# A nanobody against ribosomal protein uL24

A tyrosine on a β-strand of the large ribosomal subunit protein uL24 offers a binder both an aromatic ring to lie against and a hydroxyl group for hydrogen bonding. The nanobody designs below address the surface around it. Every structure and every change in binding described here comes from computation, not from experiment.

Target sequence: MHVKKGDTVQVISGSDKGKVGEILRVYPETSKVVVKGVNVRTKHVKPQQEGESGQIQTFEAPIHSSNVLPYSTKQKVASRISYTFNADGRKVRMLKKTGEIID

Starting nanobody: EVQLVESGGGLVQPGGSLRLSCAASGFTFGGYVMSWVRQAPGKGLEWVADIFPLENATYYVDSVKGRFTISRDNAKKSLYLQMNSLRAEDTAVYYCARGAPSWSPESPYDHRGQGTLVTVSS

Computed backbone of the complex, before any changes:
Amino acid sequence: MHVKKGDTVQVISGSDKGKVGEILRVYPETSKVVVKGVNVRTKHVKPQQEGESGQIQTFEAPIHSSNVLPYSTKQKVASRISYTFNADGRKVRMLKKTGEIID
Amino acid sequence: EVQLVESGGGLVQPGGSLRLSCAASGFTFGGYVMSWVRQAPGKGLEWVADIFPLENATYYVDSVKGRFTISRDNAKKSLYLQMNSLRAEDTAVYYCARGAPSWSPESPYDHRGQGTLVTVSS
Repeated sequence: MHVKKGDTVQVISGSDKGKVGEILRVYPETSKVVVKGVNVRTKHVKPQQEGESGQIQTFEAPIHSSNVLPYSTKQKVASRISYTFNADGRKVRMLKKTGEIID
Repeated sequence: EVQLVESGGGLVQPGGSLRLSCAASGFTFGGYVMSWVRQAPGKGLEWVADIFPLENATYYVDSVKGRFTISRDNAKKSLYLQMNSLRAEDTAVYYCARGAPSWSPESPYDHRGQGTLVTVSS
């Protein structure tokens, strides 16, 4: 996958298009990600006893990783990645539009 | 206060099965993402599986997919992990964890139990 846990990403399609958030979880086998503040769902939890109030819980549901791009907070632009090598010779991810290393 | 208590660990032969349970109390269980994580001796924490509160959406680390099944019973406030075809590399302390309401990469869980030991050995 082109993104990892902890990356800042922008949503590029769907009802949350334009939102920027941090990846909380990656599910590689399904190509899904959970992004903070994105695809927020609610569940109404019914009262368990008379006199109790019901509760509303929220959580981020997974979205497909094709709906996000890495985002440069410094330059405020989403960008695809390319690969380059760091001083140790290790392959690292770089934002194409900014040259920024995100590894 | 939030409490998560794991049980069902033990010694099992390779190829065997175990069913882990987690009893939850002190919160609205049915509204949270719940997880199993594990820690092998001398290693860091490894995420194993998640179960989401709406729909029967479950996700697994690749090394356990097809062998482990996460499930929940909201009426009993219980989380389960059915572990089949166990291997020596599954040896670890298994923890039940509650997903944080405002998840972060550093703190994806706001509560974790004390764990239950699973040892897979002949």

Residues are numbered sequentially along each chain, without an antibody numbering scheme. The target's tyrosine is Y27, and in the starting complex it meets nanobody W47, D50, F52 and Y59. Each design is compared with the parent sequence, the best design up to that point.

## CDR1 beside target V45

The first design carries T28Y, and predicted binding is reduced. Nanobody T28 rests against target V45 and Q55 and forms a hydrogen bond to Q55. With tyrosine, the model cannot place the nanobody reliably. The ring may be too large for a spot that accommodates threonine.

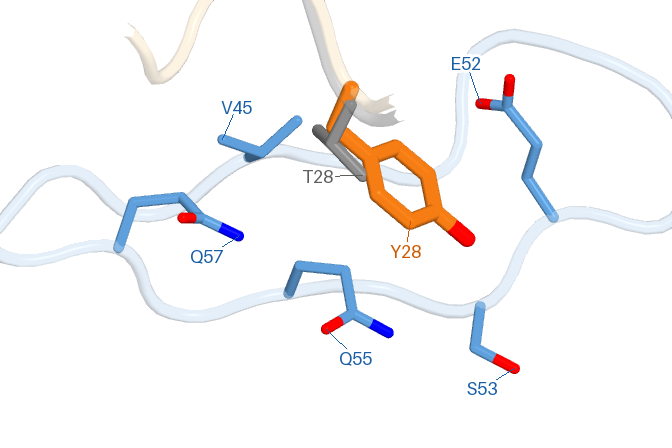
Nanobody T28Y, with the old side chain in gray, the new one in orange and target residues, including V45, Q55 and Q57, in blue. Dashes in these pictures mark polar contacts in a single prediction; the text goes by what most predictions agree on, which may be fewer bonds.

G31S, further along the loop, is predicted to be strongly deleterious. G31 only grazes target V45 and Q57, yet serine leaves the binding orientation uncertain. The loop may need the close approach or unusual backbone angles that glycine allows.

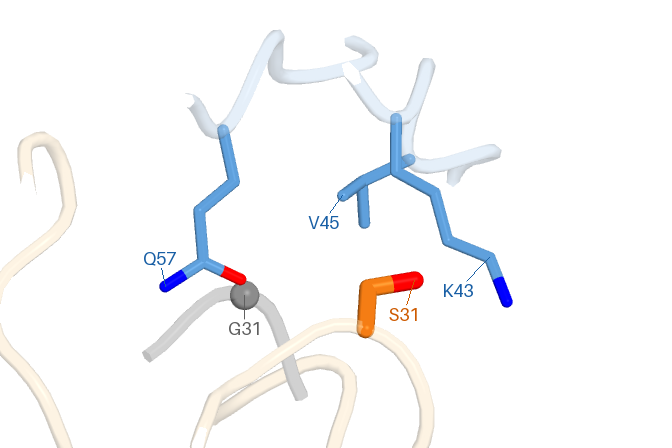
Nanobody G31S with target K43, V45 and Q57.

## CDR2 across target Y27 and F59

The F52H design is expected to be a much weaker binder. Nanobody F52 sits among target Y27, F59 and P62, a largely nonpolar cluster of rings, and histidine yields no dependable complex. Its smaller, more polar ring is probably a poor match for these neighbors.

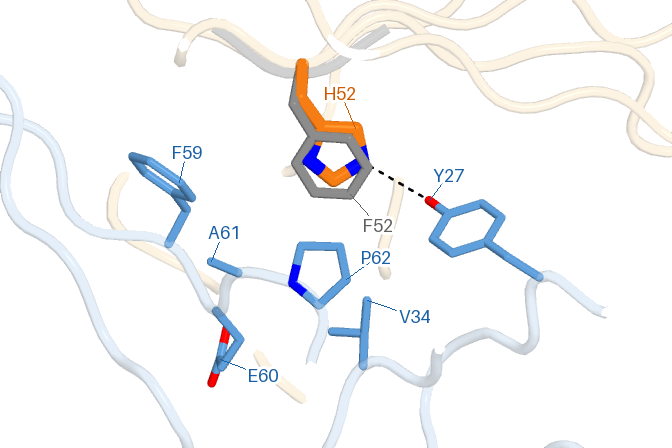
Nanobody F52H among target residues including Y27, F59 and P62.

Combining D50W and Y59L in CDR2 with P101A in CDR3 greatly reduces predicted binding. In the parent sequence, D50 forms a salt bridge with target R25 and both touches and hydrogen-bonds to Y27. Nanobody Y59 lies against target Y27, K32 and P62, while P101 has no regular partner. The model finds no convincing arrangement for the triple mutant. The CDR2 mutations are the likelier causes, but their effects cannot be separated.

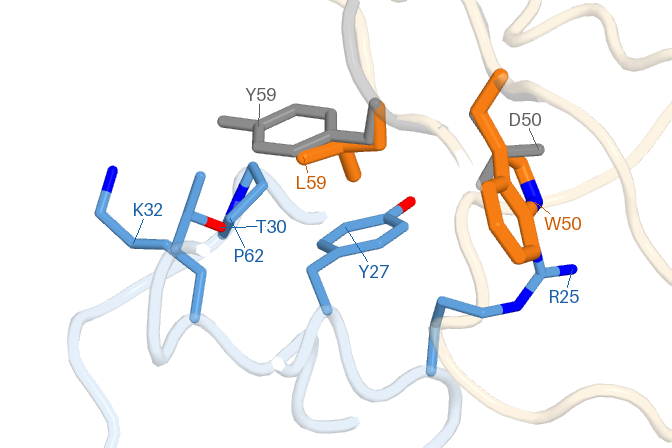
Nanobody D50W and Y59L, overlaid on the parent complex, with target R25, Y27, K32 and P62.

P53L makes the nanobody far less likely to bind, by the model. P53 contacts target F59, and its backbone hydrogen-bonds to target K43. Leucine keeps the nonpolar character but gives no settled complex, which suggests that proline's compact ring helps shape this part of CDR2.

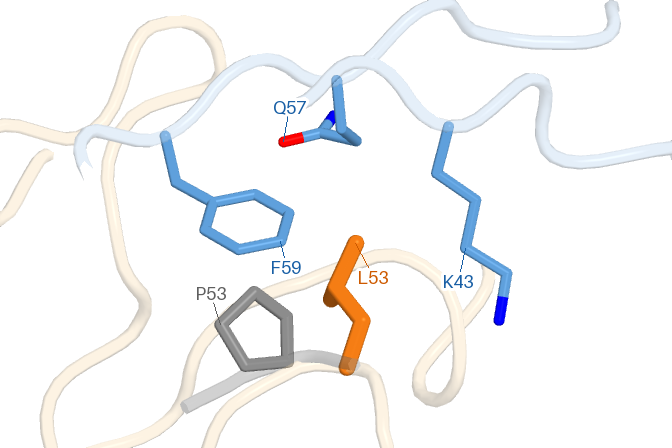
Nanobody P53L with target K43, Q57 and F59.

At the next position, L54D improves predicted binding. L54 lies against target R41, K43 and F59, whereas aspartate makes no persistent contact in this design. The backbone hydrogen bond from nanobody G30 to K43 also disappears, so the contacts do not explain the gain. A negative charge may simply suit the neighborhood of two positive side chains. L54D is carried forward into the parent sequence.

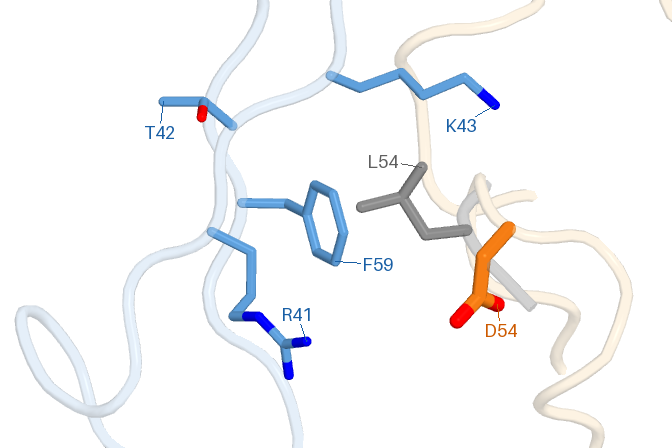
Nanobody L54D with target R41, K43 and F59.

## CDR1 and CDR3 around target Q55 and Q57

T28A in CDR1, together with P101R and S104T in CDR3, is predicted to be beneficial. A28 keeps the contact with target V45 and gives up Q55. Where P101 has no steady partner, R101 lies along target Q57 and hydrogen-bonds both to it and to the backbone of T58. Nanobody T104, like the serine it replaces, only brushes target L24, and G30 regains its bond to target K43.

Arginine's reach and hydrogen-bond donors offer a plausible explanation, although no design tests it alone. All three mutations join the parent sequence.

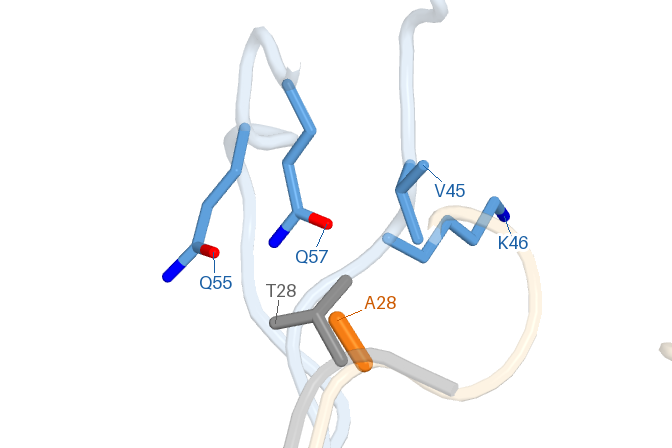
Nanobody T28A with target V45, Q55 and Q57.

A design with G26P, A28E and T104F is expected to bind much more weakly. Position 26 makes no lasting target contact before or after. E28 touches target Q55 in place of V45, and F104 loses the faint contact with L24. Elsewhere, G30 loses its bond to target K43, and R101 no longer lies along Q57 or bonds to T58. These losses at unmutated positions suggest that both loops shift, though the responsible mutation is unknown.

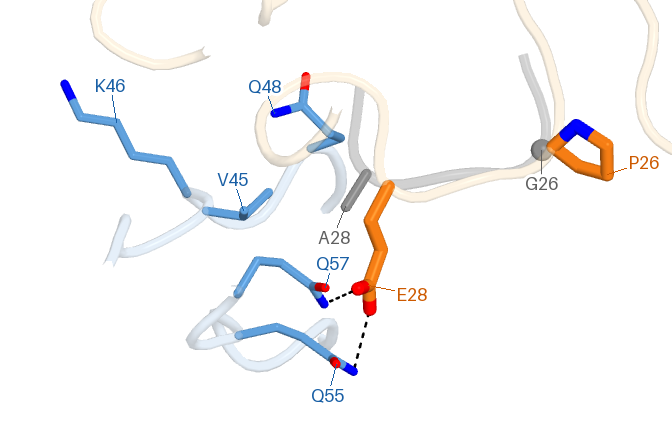
Nanobody G26P and A28E with target V45, Q48 and Q55.

## CDR2 at target R25 and Y27

Predicted binding is sharply reduced by D50G. Glycine removes the carboxylate that pairs with target R25 and hydrogen-bonds to Y27, and the nanobody no longer takes up a well-defined position. Because this mutation comes alone, it points directly to the value of the aspartate.

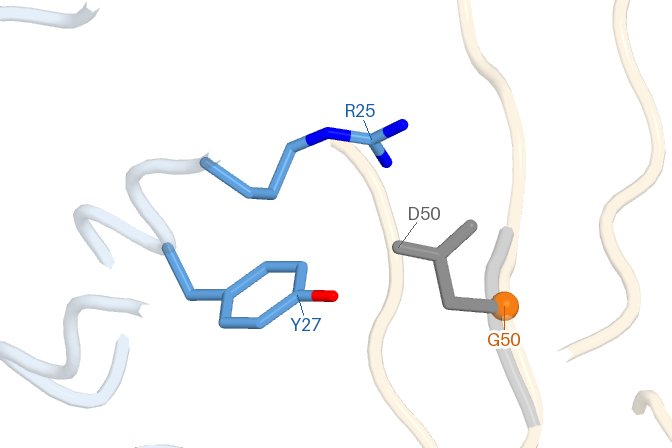
Nanobody D50G, overlaid on the parent complex, with target R25 and Y27.

F52Y is predicted to be neutral. In the current parent sequence, F52 contacts target Y27, F59, A61 and P62. Tyrosine keeps all but A61 and adds a hydrogen bond to Y27, while nanobody K77 gains a contact with target Q48. Set beside F52H, this suggests that the six-membered ring is what matters, and the new bond may only repay the cost of taking a hydroxyl out of water. The parent sequence keeps F52.

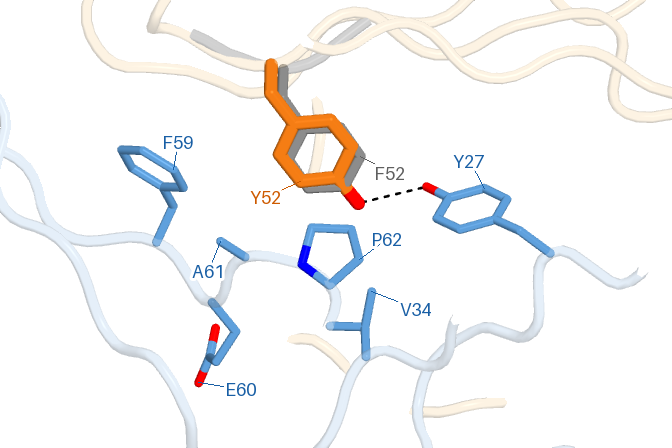
Nanobody F52Y with target Y27, F59, A61 and P62.

D50I is expected to hurt binding severely. Isoleucine can make neither the salt bridge to target R25 nor the hydrogen bond to Y27, and the modelled complex becomes unreliable. Glycine, isoleucine and, in combination, tryptophan all fare badly here, so the position appears to need aspartate's charge and polarity more than any particular bulk.

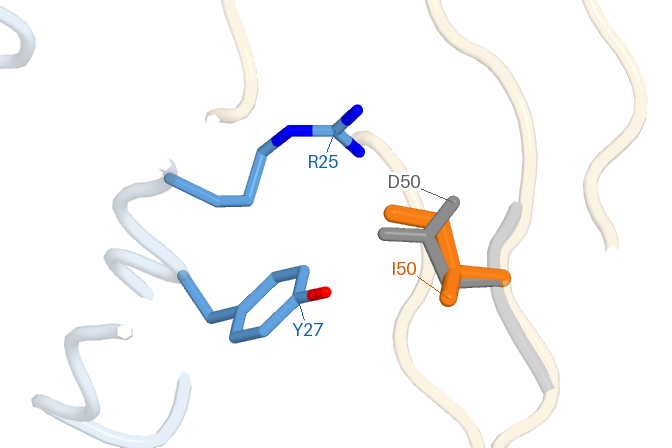
Nanobody D50I, overlaid on the parent complex, with target R25 and Y27.

## The flanks of CDR3 and the CDR2 aromatics

With G99V, near the start of CDR3, the nanobody is expected to be a stronger binder. Neither residue makes a sustained contact with the target, so the interface offers no direct explanation. Valine restricts the backbone more than glycine does and may steady the loop. G99V is added to the parent sequence.

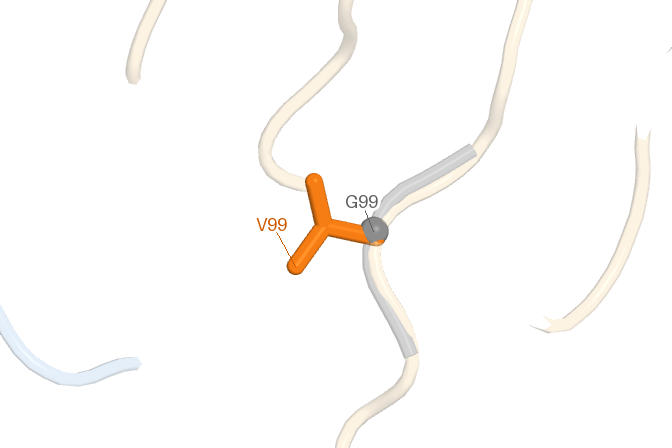
Nanobody G99V, with no target residue near enough to be drawn.

The combination of F52Y, Y59N and P108L is predicted to be highly deleterious. In the parent sequence, F52 meets target Y27, F59 and P62. Nanobody Y59 spans target Y27, T30, K32 and P62, and P108 in CDR3 lightly touches R25. The mutant cannot be placed with any certainty. Since F52Y alone is neutral in the preceding parent sequence, suspicion falls on the other mutations. Asparagine cannot cover the surface that tyrosine does, and losing a proline may loosen CDR3.

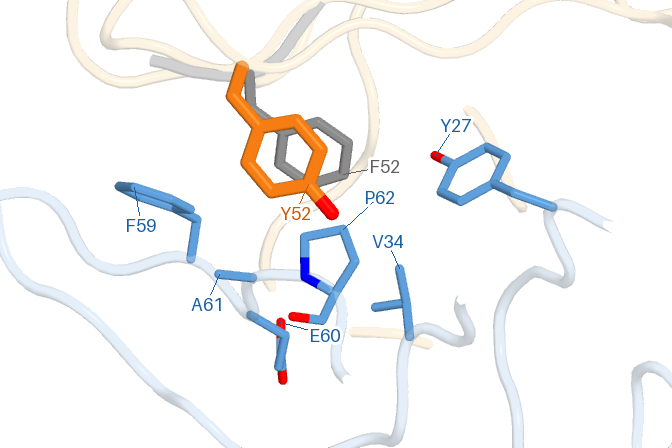
Nanobody F52Y from the triple mutant, overlaid on the parent complex, with target Y27, F59 and P62.

## CDR3 along target E22 and L24

Predicted binding is reduced when G30L, D54N and P105N are made together, one in each CDR. L30 trades glycine's backbone hydrogen bond to target K43 for contacts with K43 and V45. In the current parent sequence, D54 forms a salt bridge with target R41 and touches F59, and the uncharged N54 holds neither. P105 lies against target K5, G6, E22 and L24, with a backbone hydrogen bond to K5. N105 still touches K5 and L24 but bonds instead to E22 and the backbone of I23.

The effects spread further. Nanobody V33 and W47 gain contacts with target F59 and R25, respectively, while P53 loses its bond to target K43 and D62 its contact with E29. The new interactions apparently do not make up for those lost, but no single mutation can be blamed.

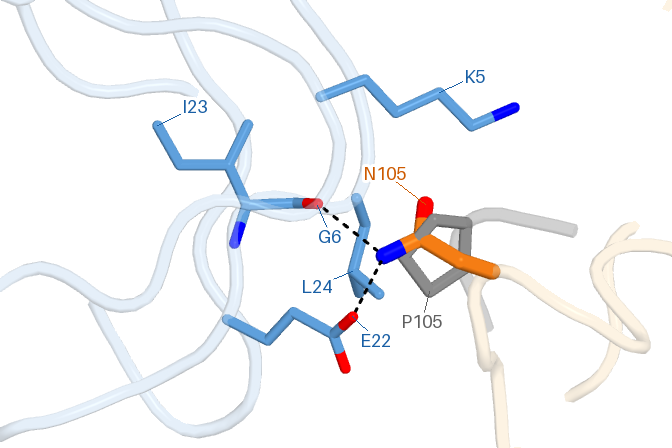
Nanobody P105N with target K5, G6, E22, I23 and L24.

W103Q leaves predicted binding essentially unchanged. The tryptophan covers target L24, R25 and V34. Glutamine keeps only L24, while nanobody R101 gains a backbone hydrogen bond to target K36. Either that bond compensates or the large ring contributes less than its contacts suggest. W103 stays in the parent sequence.

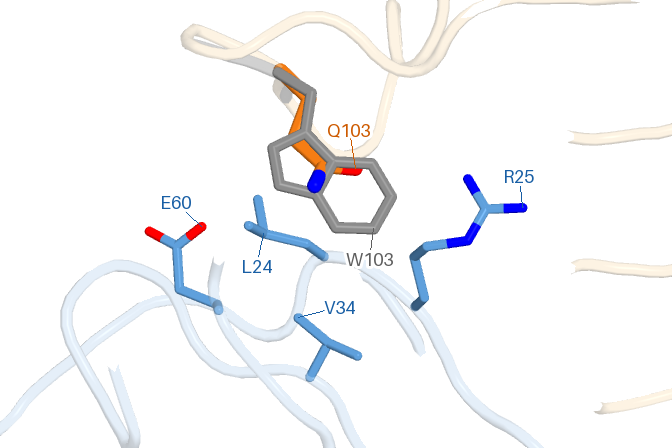
Nanobody W103Q with target L24, R25 and V34.

The P105E design is less likely to bind, by the model. Proline's contacts with target K5, G6, E22 and L24 are lost, along with the backbone hydrogen bond to K5, and glutamate finds no stable partner. A more flexible loop, or repulsion from target E22, could account for this. P105 is retained.

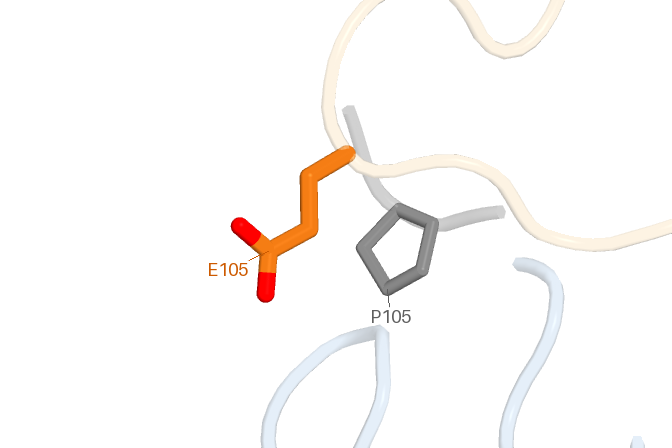
Nanobody P105E, with the parent nanobody overlaid on the new complex and no target residue near enough to be drawn.

## The whole interface

The best design carries T28A, L54D, G99V, P101R and S104T. It is expected to be a much stronger binder than the starting nanobody, and its interface is modelled with confidence.

Final nanobody: EVQLVESGGGLVQPGGSLRLSCAASGFAFGGYVMSWVRQAPGKGLEWVADIFPDENATYYVDSVKGRFTISRDNAKKSLYLQMNSLRAEDTAVYYCARVARSWTPESPYDHRGQGTLVTVSS

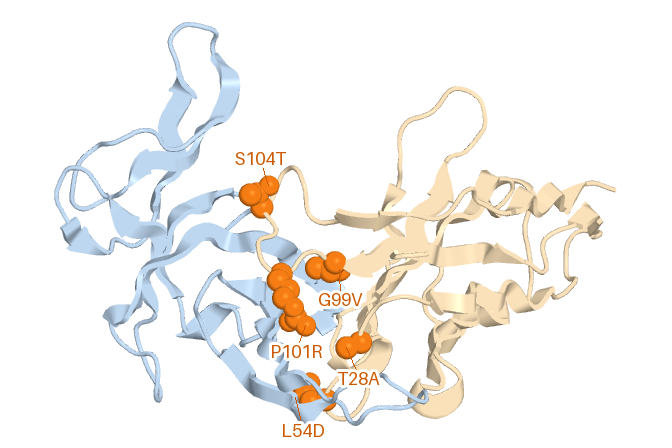
The final complex, with the target in pale blue, the nanobody in pale orange and the side chains that differ from the start as orange spheres.

The predictions favor a binder built around target Y27 and its neighbors, with CDR2 carrying the core of the interface. They call for aspartate at nanobody position 50 to pair with target R25 and Y27, phenylalanine or tyrosine at 52 against target Y27, F59 and P62, and proline at 53. Aspartate is preferred to leucine at 54, near target R41 and K43. Tyrosine at nanobody position 59 also seems worth keeping, although it is replaced only alongside other mutations.

Around this core, the model favors a small residue at 28 and glycine at 31 in CDR1, and valine at 99 and proline at 105 in CDR3. Arginine at 101, reaching target Q57 and T58, is favored as part of a group of mutations, while position 103 accepts tryptophan or glutamine. The changes to avoid, by these predictions, are a bulky ring at 28, even a small side chain such as serine at 31, loss of the carboxylate at 50, histidine at 52, leucine at 53 and glutamate at 105.